Student: The target is a NusG-like N-terminal domain-containing protein from Aquimarina: MCISKPDQWYVLYVKARHERKIENLLKENQIETFLPLVKTVREWSDRKKEIEMPLFPSYIFVKINLKKDTHKVLSVKSYCFFIRFGEEFAKVHEYEINSIKLLLNMNVPMKVENYAPLLKVGEYRRIDKGALKGLNCEIIKADNENKVVVRIDSIKQNIVATVPSSCISEVVA

The starting binder is a nanobody: QLQLVESGGGLVQAGGSMRLSCAASRNYFDLTMGWHRQAPGKQRELVAKIDPFETNYADSVKGRFTISRDNTKNTVYLQMNSLKVEDTAVYYCAAAHLGNEFSYWGQGTQVTVSS

Predicted complex (target, then binder):
């Protein structure tokens, strides 16, 4: 009797501007796939148009059992490669995935920055109340802006989102 | 564990061409491969890198140098055209896992461009 490992999140590196195509191929192979998209407004001649762009260009998250499902991922014809930490595939914590989803649902200005030391002040924590409940982040209040920083270790990047004061009033007393 | 061996360096006249080769000890087609150089008295700098999907070049060599690889031979090439005296340096082959800094290095090969 084999002990079954649970499915886990991993990161795939894919060709830029092919993220939606690869997402569709992975889903056709019945792989749980998450491609974070942000809405961007562009002006056309007589109206604004919303388009969706990858939050992390060239990256797609997949939730798989490595023993059972790796061949299904690789069947996408070498269009994707697993990101590694050393000799092992880089894992993504479920709370990181959930934090990305929470931030996307807030529809606030966001940018992605390199994982370099970003913040001298503040504390990284799980928020337990208010509009940010469930988010693992650091809250930074500087000048007239309120920012939350979410770290995604597997790709060594941070999401920096600018949030309204109402989102943090219940957390900061 | 991963060994990189450069070859193809030497003396060349300004305006000339030269091709460097880097043989890897095993197949690492899912790595980032790169060429760095270090001129006398200067810091090592990235010249070109290649991964499964993209190539990138330093501004100083863009249009003159081309990085490529032959995965069947586990070899990375740097084609250097229109060479200038300031291209004189020791050239190092390097490799990294995707998303990581370069951590595997060759011993280097000397390129000397004479006027």
């Amino acid at each position: 009797m084999c002990i079954s490992k649970p499915d886990q999140w991993y990161v795939l590196y894919v060709k830029a501007r092919h993220e939606r195509k690869i997402e569709n191929l992975l889903k056709e192979n019945q792989i749980e796939t998450f491609l974070p998209l942000v809405k961007t407004v562009r002006e056309w001649s007589d109206r604004k148009k919303e388009i969706e762009m990858p939050l992390f260009p060239s990256y797609i998250f997949v939730k798989i059992n490595l023993k059972k499902d790796t061949h299904k991922v690789l069947s996408v014809k070498s269009y994707c490669f697993f990101i590694r930490f050393g000799e092992e595939f880089a894992k993504v914590h479920e709370y990181e995935i959930n934090s990305i989803k929470l931030l996307l649902n807030m529809n606030v200005p966001m940018k992605v920055e390199n994982y370099a030391p970003l913040l001298k002040v503040g504390e990284y924590r799980r928020i337990d109340k208010g509009a940010l409940k469930g988010l693992n982040c650091e809250i930074i209040k500087a000048d007239n802006e309120n920012k939350v920083v979410v770290r995604i270790d597997s790709i060594k990047q941070n999401i920096v989102a600018t949030v309204p004061s109402s989102c943090i009033s219940e957390v900061v007393a | 564990q991963l060994q990189l061996v450069e070859s193809g360096g030497g003396l060349v006249q300004a305006g000339g061409s030269m091709r460097l080769s880097c043989a890897a000890s095993r197949n690492y087609f899912d790595l980032t491969m790169g060429w760095h150089r270090q001129a006398p008295g200067k810091q090592r700098e990235l010249v070109a890198k290649i991964d499964p999907f993209e190539t990138n070049y330093a501004d100083s060599v863009k249009g003159r140098f081309t990085i490529s690889r032959d995965n069947t031979k586990n070899t990375v090439y740097l084609q250097m055209n229109s060479l200038k005296v300031e291209d004189t340096a020791v050239y190092y082959c390097a490799a990294a896992h995707l998303g990581n800094e370069f951590s595997y290095w060759g011993q280097g090969t000397q390129v000397t461009v004479s006027s």

How does it sit?

Tutor: All structures and binding outcomes here are computed, not measured. Numbering runs sequentially along each chain, without an antibody scheme. The binder's Phe29 and Asp30 in CDR1 and Pro52 in CDR2 gather around target Phe81. Also in CDR2, Asp51 hydrogen-bonds to target Tyr13, and Phe53 covers a broad patch beside it. In CDR3, Leu98 touches both of those target rings, while His97 and Asn100 hydrogen-bond to a target loop.

Student: What do F29I and E54R do to predicted affinity? Phe29 rests on target Phe81, and Glu54 grazes target Tyr13 and Ala16.

Tutor: They raise it, so this variant becomes the incumbent, the design that further mutations build on. Ile29 only brushes target Phe81, while Arg54 lies against target Tyr13 and hydrogen-bonds to it and Ser58. Those bonds may help, but neither mutation is isolated.

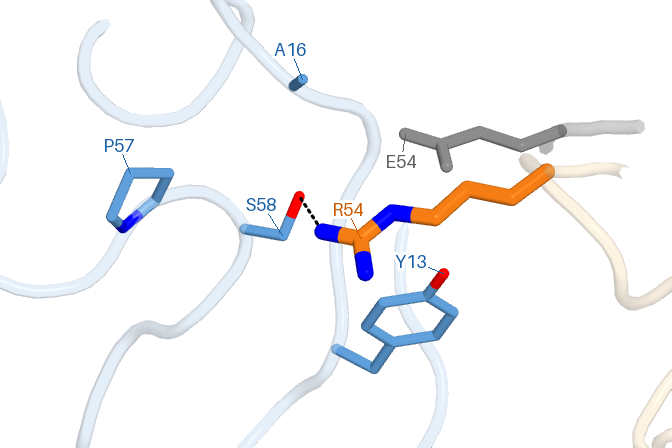
E54R beside target Tyr13, Ala16, Pro57 and Ser58, with the old side chain gray, the new one orange and target residues blue. These views use one predicted model apiece and draw its polar contacts as dashes; only those that persist from model to model count as bonds in the text.

Student: R54M replaces that arginine, and G99W replaces a CDR3 glycine that skims target Ile83 and Lys156. Is binding tightened or loosened?

Tutor: Loosened, by the look of the prediction. Trp99 reaches target Tyr59, Ile83, Ile155 and Gln157, but Met54 makes no hydrogen bonds. Either that loss or tryptophan's bulk could be responsible.

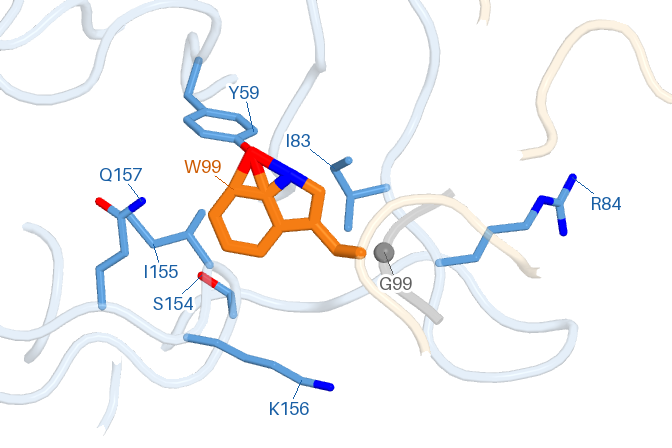
G99W near target Tyr59, Ile83, Ile155 and Gln157.

Student: Asp30 touches target Phe81, and Leu98 touches target Tyr13 and Phe81. Will the target be bound less tightly after D30M and L98Y?

Tutor: Yes, far less tightly in the prediction, which cannot place the binder reliably. Tyrosine may be too large for leucine's spot, though Met30 could also contribute.

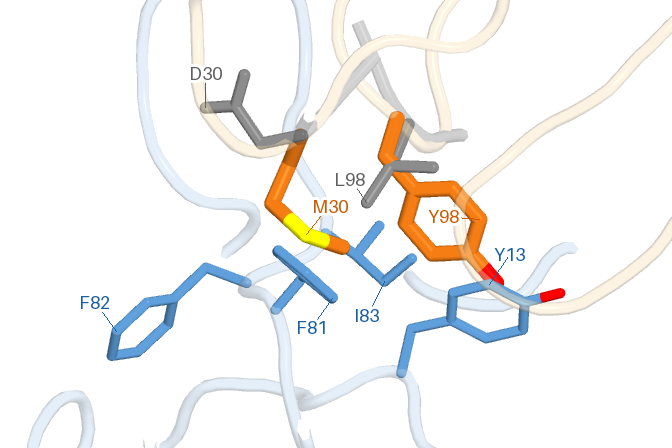
L98Y and D30M laid onto the incumbent's pose, with target Tyr13, Phe81, Phe82 and Ile83.

Student: What about D51A with R54S? Both old residues hydrogen-bond to target Tyr13.

Tutor: Predicted affinity falls sharply, and no dependable binding arrangement emerges. The shorter side chains probably cannot keep those bonds.

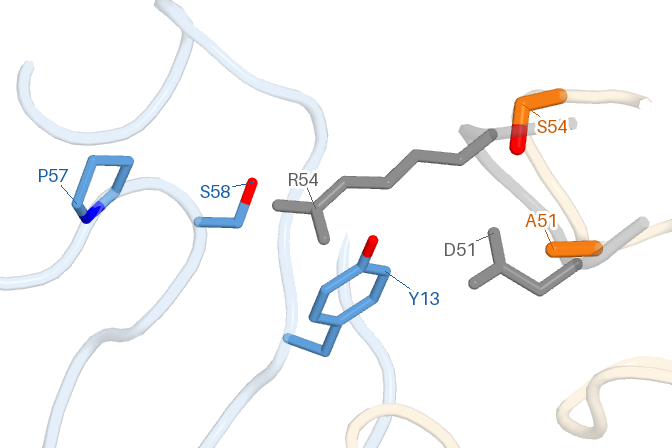
R54S and D51A near target Tyr13, Pro57 and Ser58.

Student: Ile29 is just within reach of target Phe81, as Gly99 is of target Ile83 and Lys156. Do I29E and G99K tighten or loosen binding?

Tutor: They are predicted to loosen it greatly, leaving the binder's position uncertain. A carboxylate may be unwelcome beside an aromatic ring, but this pair alone cannot assign blame.

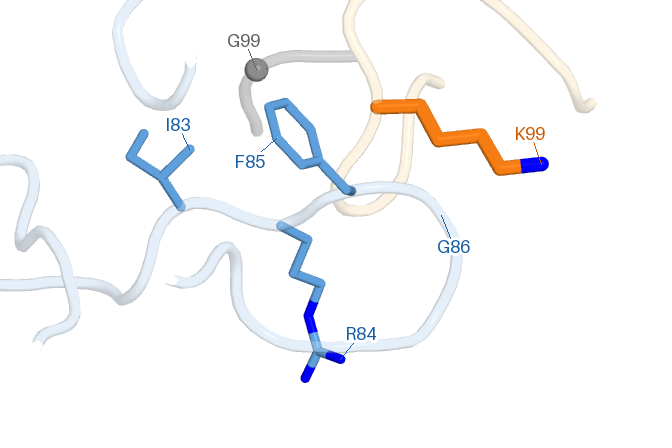
G99K laid onto the incumbent's pose, with target Ile83, Arg84, Phe85 and Gly86.

Student: Will binding be weaker after D51E alone, which lengthens the aspartate bonded to target Tyr13?

Tutor: Yes, much weaker as modelled, with no trustworthy pose. The charge is unchanged, so the bond to the tyrosine likely depends on aspartate's exact reach.

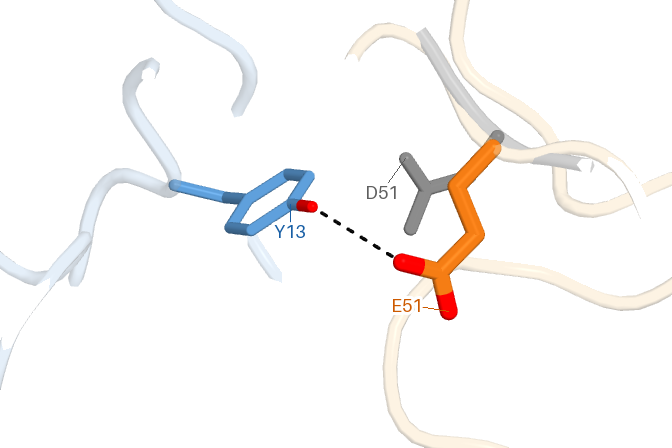
D51E beside target Tyr13.

Student: His97 leans on target Arg84. What does H97D do to affinity?

Tutor: It lowers predicted affinity. Asp97 merely grazes target Gly86 and forms no salt bridge with the arginine. Histidine's flat ring seems more useful here than an opposite charge.

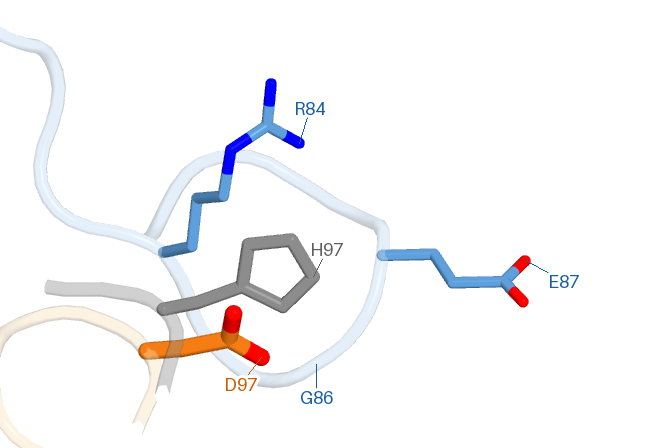
H97D near target Arg84, Gly86 and Glu87.

Student: Arg54 bonds to target Tyr13 and Ser58, and Asn100 to the backbone of target Arg84. With R54F and N100I, is binding tighter or looser?

Tutor: Far looser, the prediction suggests, and the binder finds no convincing placement. Neither new side chain can hydrogen-bond, which may explain it.

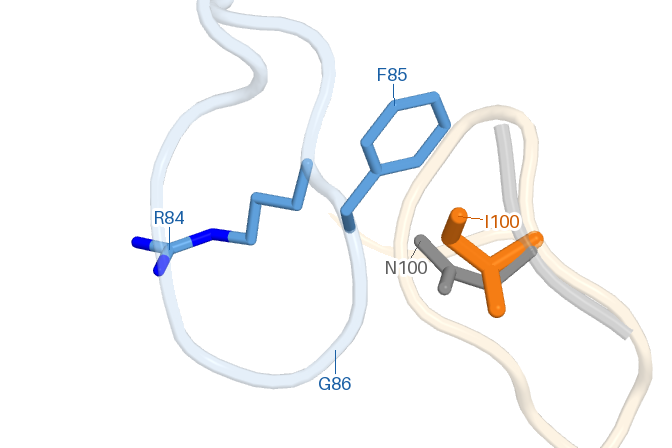
N100I laid onto the incumbent's pose, with target Arg84, Phe85 and Gly86.

Student: Will the target be held less tightly after G99K alone, given that Gly99 hardly meets target Ile83 and Lys156?

Tutor: No, more tightly by prediction, and this becomes the incumbent. Lys99 lies against target Tyr13, Tyr59 and Ile83, and binder Asn100 gains a hydrogen bond to target Lys156. Lysine's long hydrocarbon stem probably fills space that glycine leaves empty. That points to I29E as the likely problem in the earlier pair.

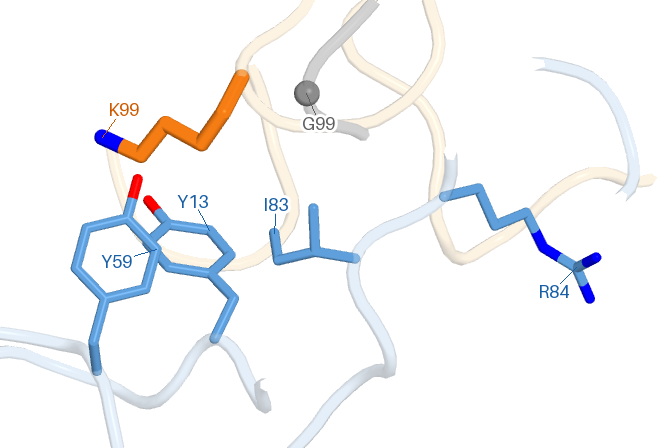
G99K among target Tyr13, Tyr59, Ile83 and Arg84.

Student: Arg54 now only brushes target Tyr13, while Asn100 bonds to target Arg84 and Lys156. What do R54E and N100Q do?

Tutor: They raise predicted affinity, and both carry forward. Gln100 keeps both bonds and adds contact with target Phe85, plausibly through its extra length. The restored Glu54 stays marginal, so arginine appears dispensable there, although the two effects are not separated.

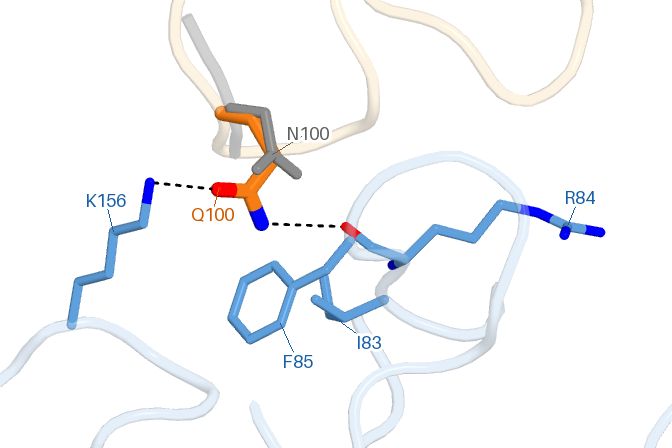
N100Q near target Ile83, Arg84, Phe85 and Lys156.

Student: E54L changes that marginal residue, and L98I the leucine on target Tyr13 and Phe81. Tightened or loosened?

Tutor: Seemingly neither, as computed, so the incumbent stays. Ile98 touches both rings and Leu54 remains peripheral, though binder Ile29 loses the packing it has by now on target Phe81. A similarly sized aliphatic residue appears acceptable at 98.

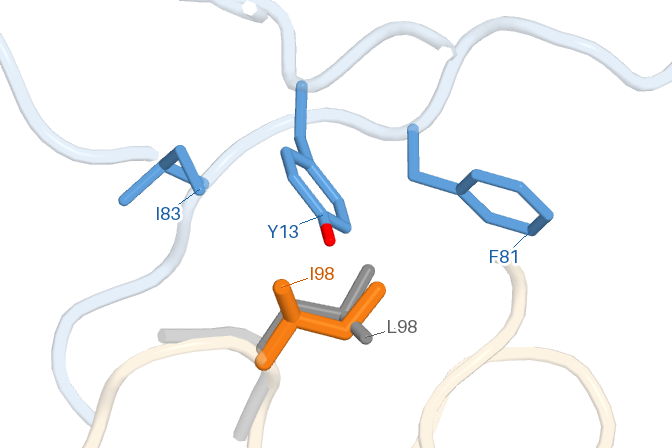
L98I beside target Tyr13, Phe81 and Ile83.

Student: Pro52 sits on target Phe81, and Gln100 engages target Arg84, Phe85 and Lys156. Will P52A and Q100E weaken binding?

Tutor: Yes, the predicted loss is large. Ala52 still meets target Phe81 and Glu100 target Phe85, but both hydrogen bonds at 100 disappear, and binder Lys99 leaves target Ile83. Glutamate lacks the amide donor a backbone carbonyl needs, which may matter, as may losing proline's rigidity.

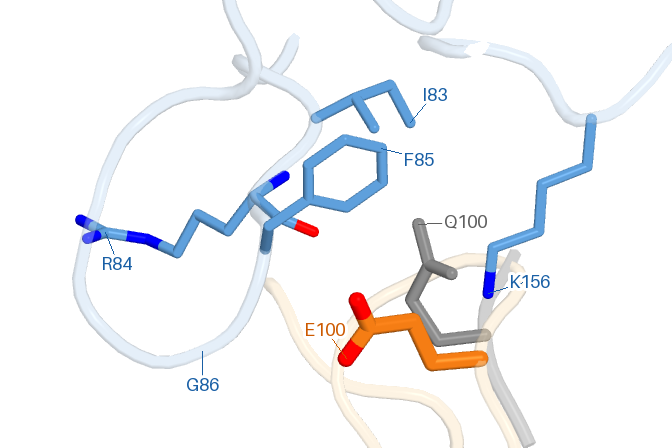
Q100E near target Arg84, Phe85 and Lys156.

Student: How does D30F affect affinity, with Asp30 resting on target Phe81?

Tutor: It lowers computed affinity. Phe30 finds no stable contact, and the binder shifts. Its Tyr28 meets target Gly86 and Glu87, its Ile29 trades target Phe81 for Arg84, and its Leu98 leaves both rings. The original pose apparently accommodates this bulky residue poorly.

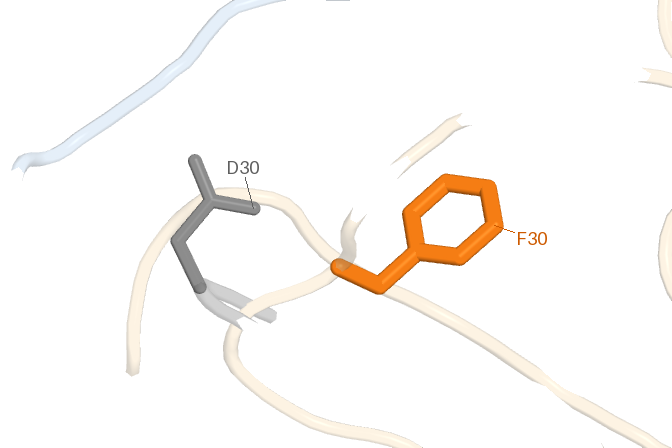
D30F with the old binder laid onto the new pose and no target residue close enough to draw.

Student: Phe53 covers target Tyr13, Val14, Lys15, Tyr79 and Phe81, sharing the first and last with binder Leu98. Do F53D and L98W tighten or loosen binding?

Tutor: They loosen it severely in the model, and the pose is unresolved. Aspartate probably cannot replace that broad nonpolar surface, and tryptophan may crowd the site.

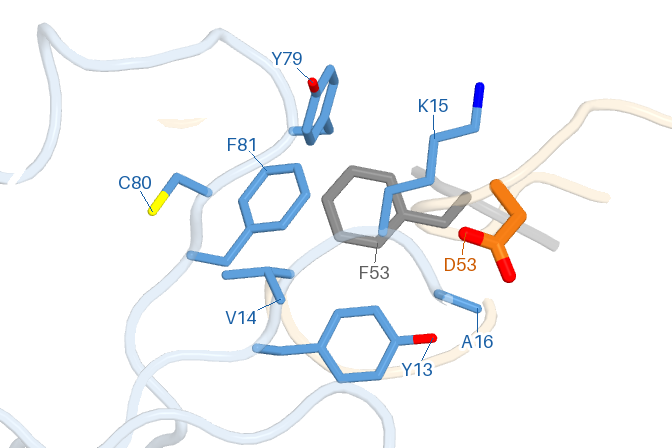
F53D among target Tyr13, Val14, Lys15, Tyr79 and Phe81.

Student: Asp51 bonds to target Tyr13, and Lys99 touches target Tyr13, Tyr59 and Ile83. Will the hold be weaker after D51Y and K99V?

Tutor: Yes, it is expected to be far weaker. Tyr51 scarcely reaches target Tyr13, and Val99 keeps only target Tyr59 and Ile83. Nearby contacts rearrange, with binder Gln100 losing its bond to target Lys156. Both mutations give up contact with target Tyr13, a plausible cause.

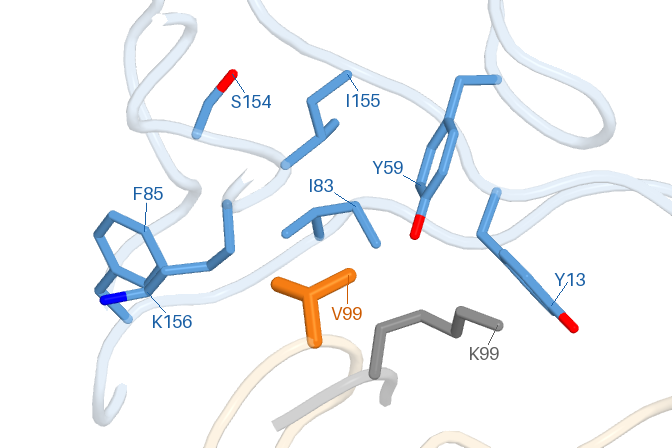
K99V near target Tyr13, Tyr59, Ile83 and Lys156.

Student: What do L98F and Q100I do? Leu98 spans target Tyr13 and Phe81, and Gln100 bonds to target Arg84 and Lys156.

Tutor: They lower predicted affinity greatly. Phe98 adds target Ile83, and Ile100 touches target Phe85, Ile155 and Lys156, but without hydrogen bonds. Binder His97 loses its contact with target Arg84 and its bond to Gly86, and binder Asp30 leaves target Phe81. Extra nonpolar contact seemingly cannot repay those losses.

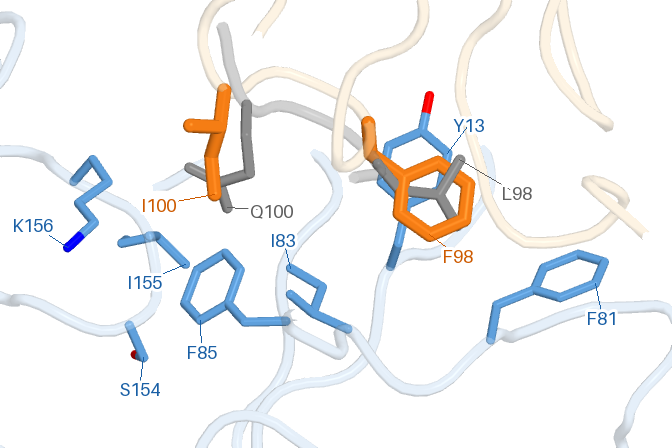
Q100I and L98F with the old binder laid onto the new pose, near target Tyr13, Phe81, Ile83, Phe85 and Lys156.

Student: Which design is best overall?

Tutor: The incumbent, which differs from the start by F29I, G99K and N100Q. It has a confidently modelled interface and far better predicted binding than the start: QLQLVESGGGLVQAGGSMRLSCAASRNYIDLTMGWHRQAPGKQRELVAKIDPFETNYADSVKGRFTISRDNTKNTVYLQMNSLKVEDTAVYYCAAAHLKQEFSYWGQGTQVTVSS

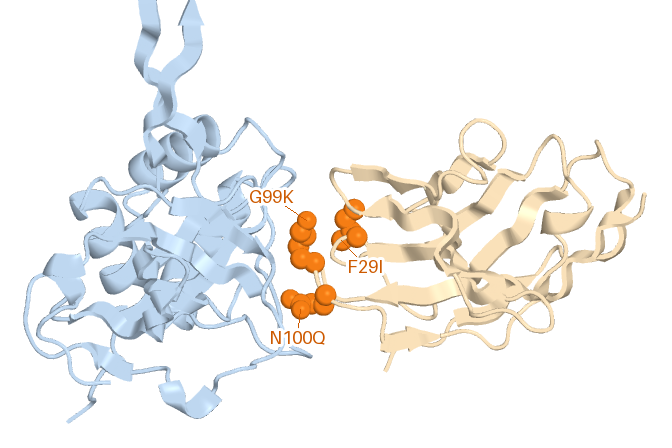
The final complex, with the target pale blue, the binder pale orange and side chains that differ from the start as orange spheres.

Student: What does this target want from a binder?

Tutor: The predictions favor covering target Tyr13 and Phe81 with the binder's aromatic Phe53 and a medium aliphatic residue at 98, supported by Ile29, Asp30 and Pro52. They favor well-fitted polar groups on the binder: short Asp51 for target Tyr13, and the His97 ring and Gln100 amide for the target loop from Arg84 to Gly86. Binder position 99 suits a long, flexible lysine, while 54 is comparatively tolerant.

They disfavor lengthening binder Asp51, or placing aspartate at 97 or phenylalanine at 30. With less certainty, because those mutations come in pairs, they also argue against aromatics at 98 and acids at 29, 53 or 100.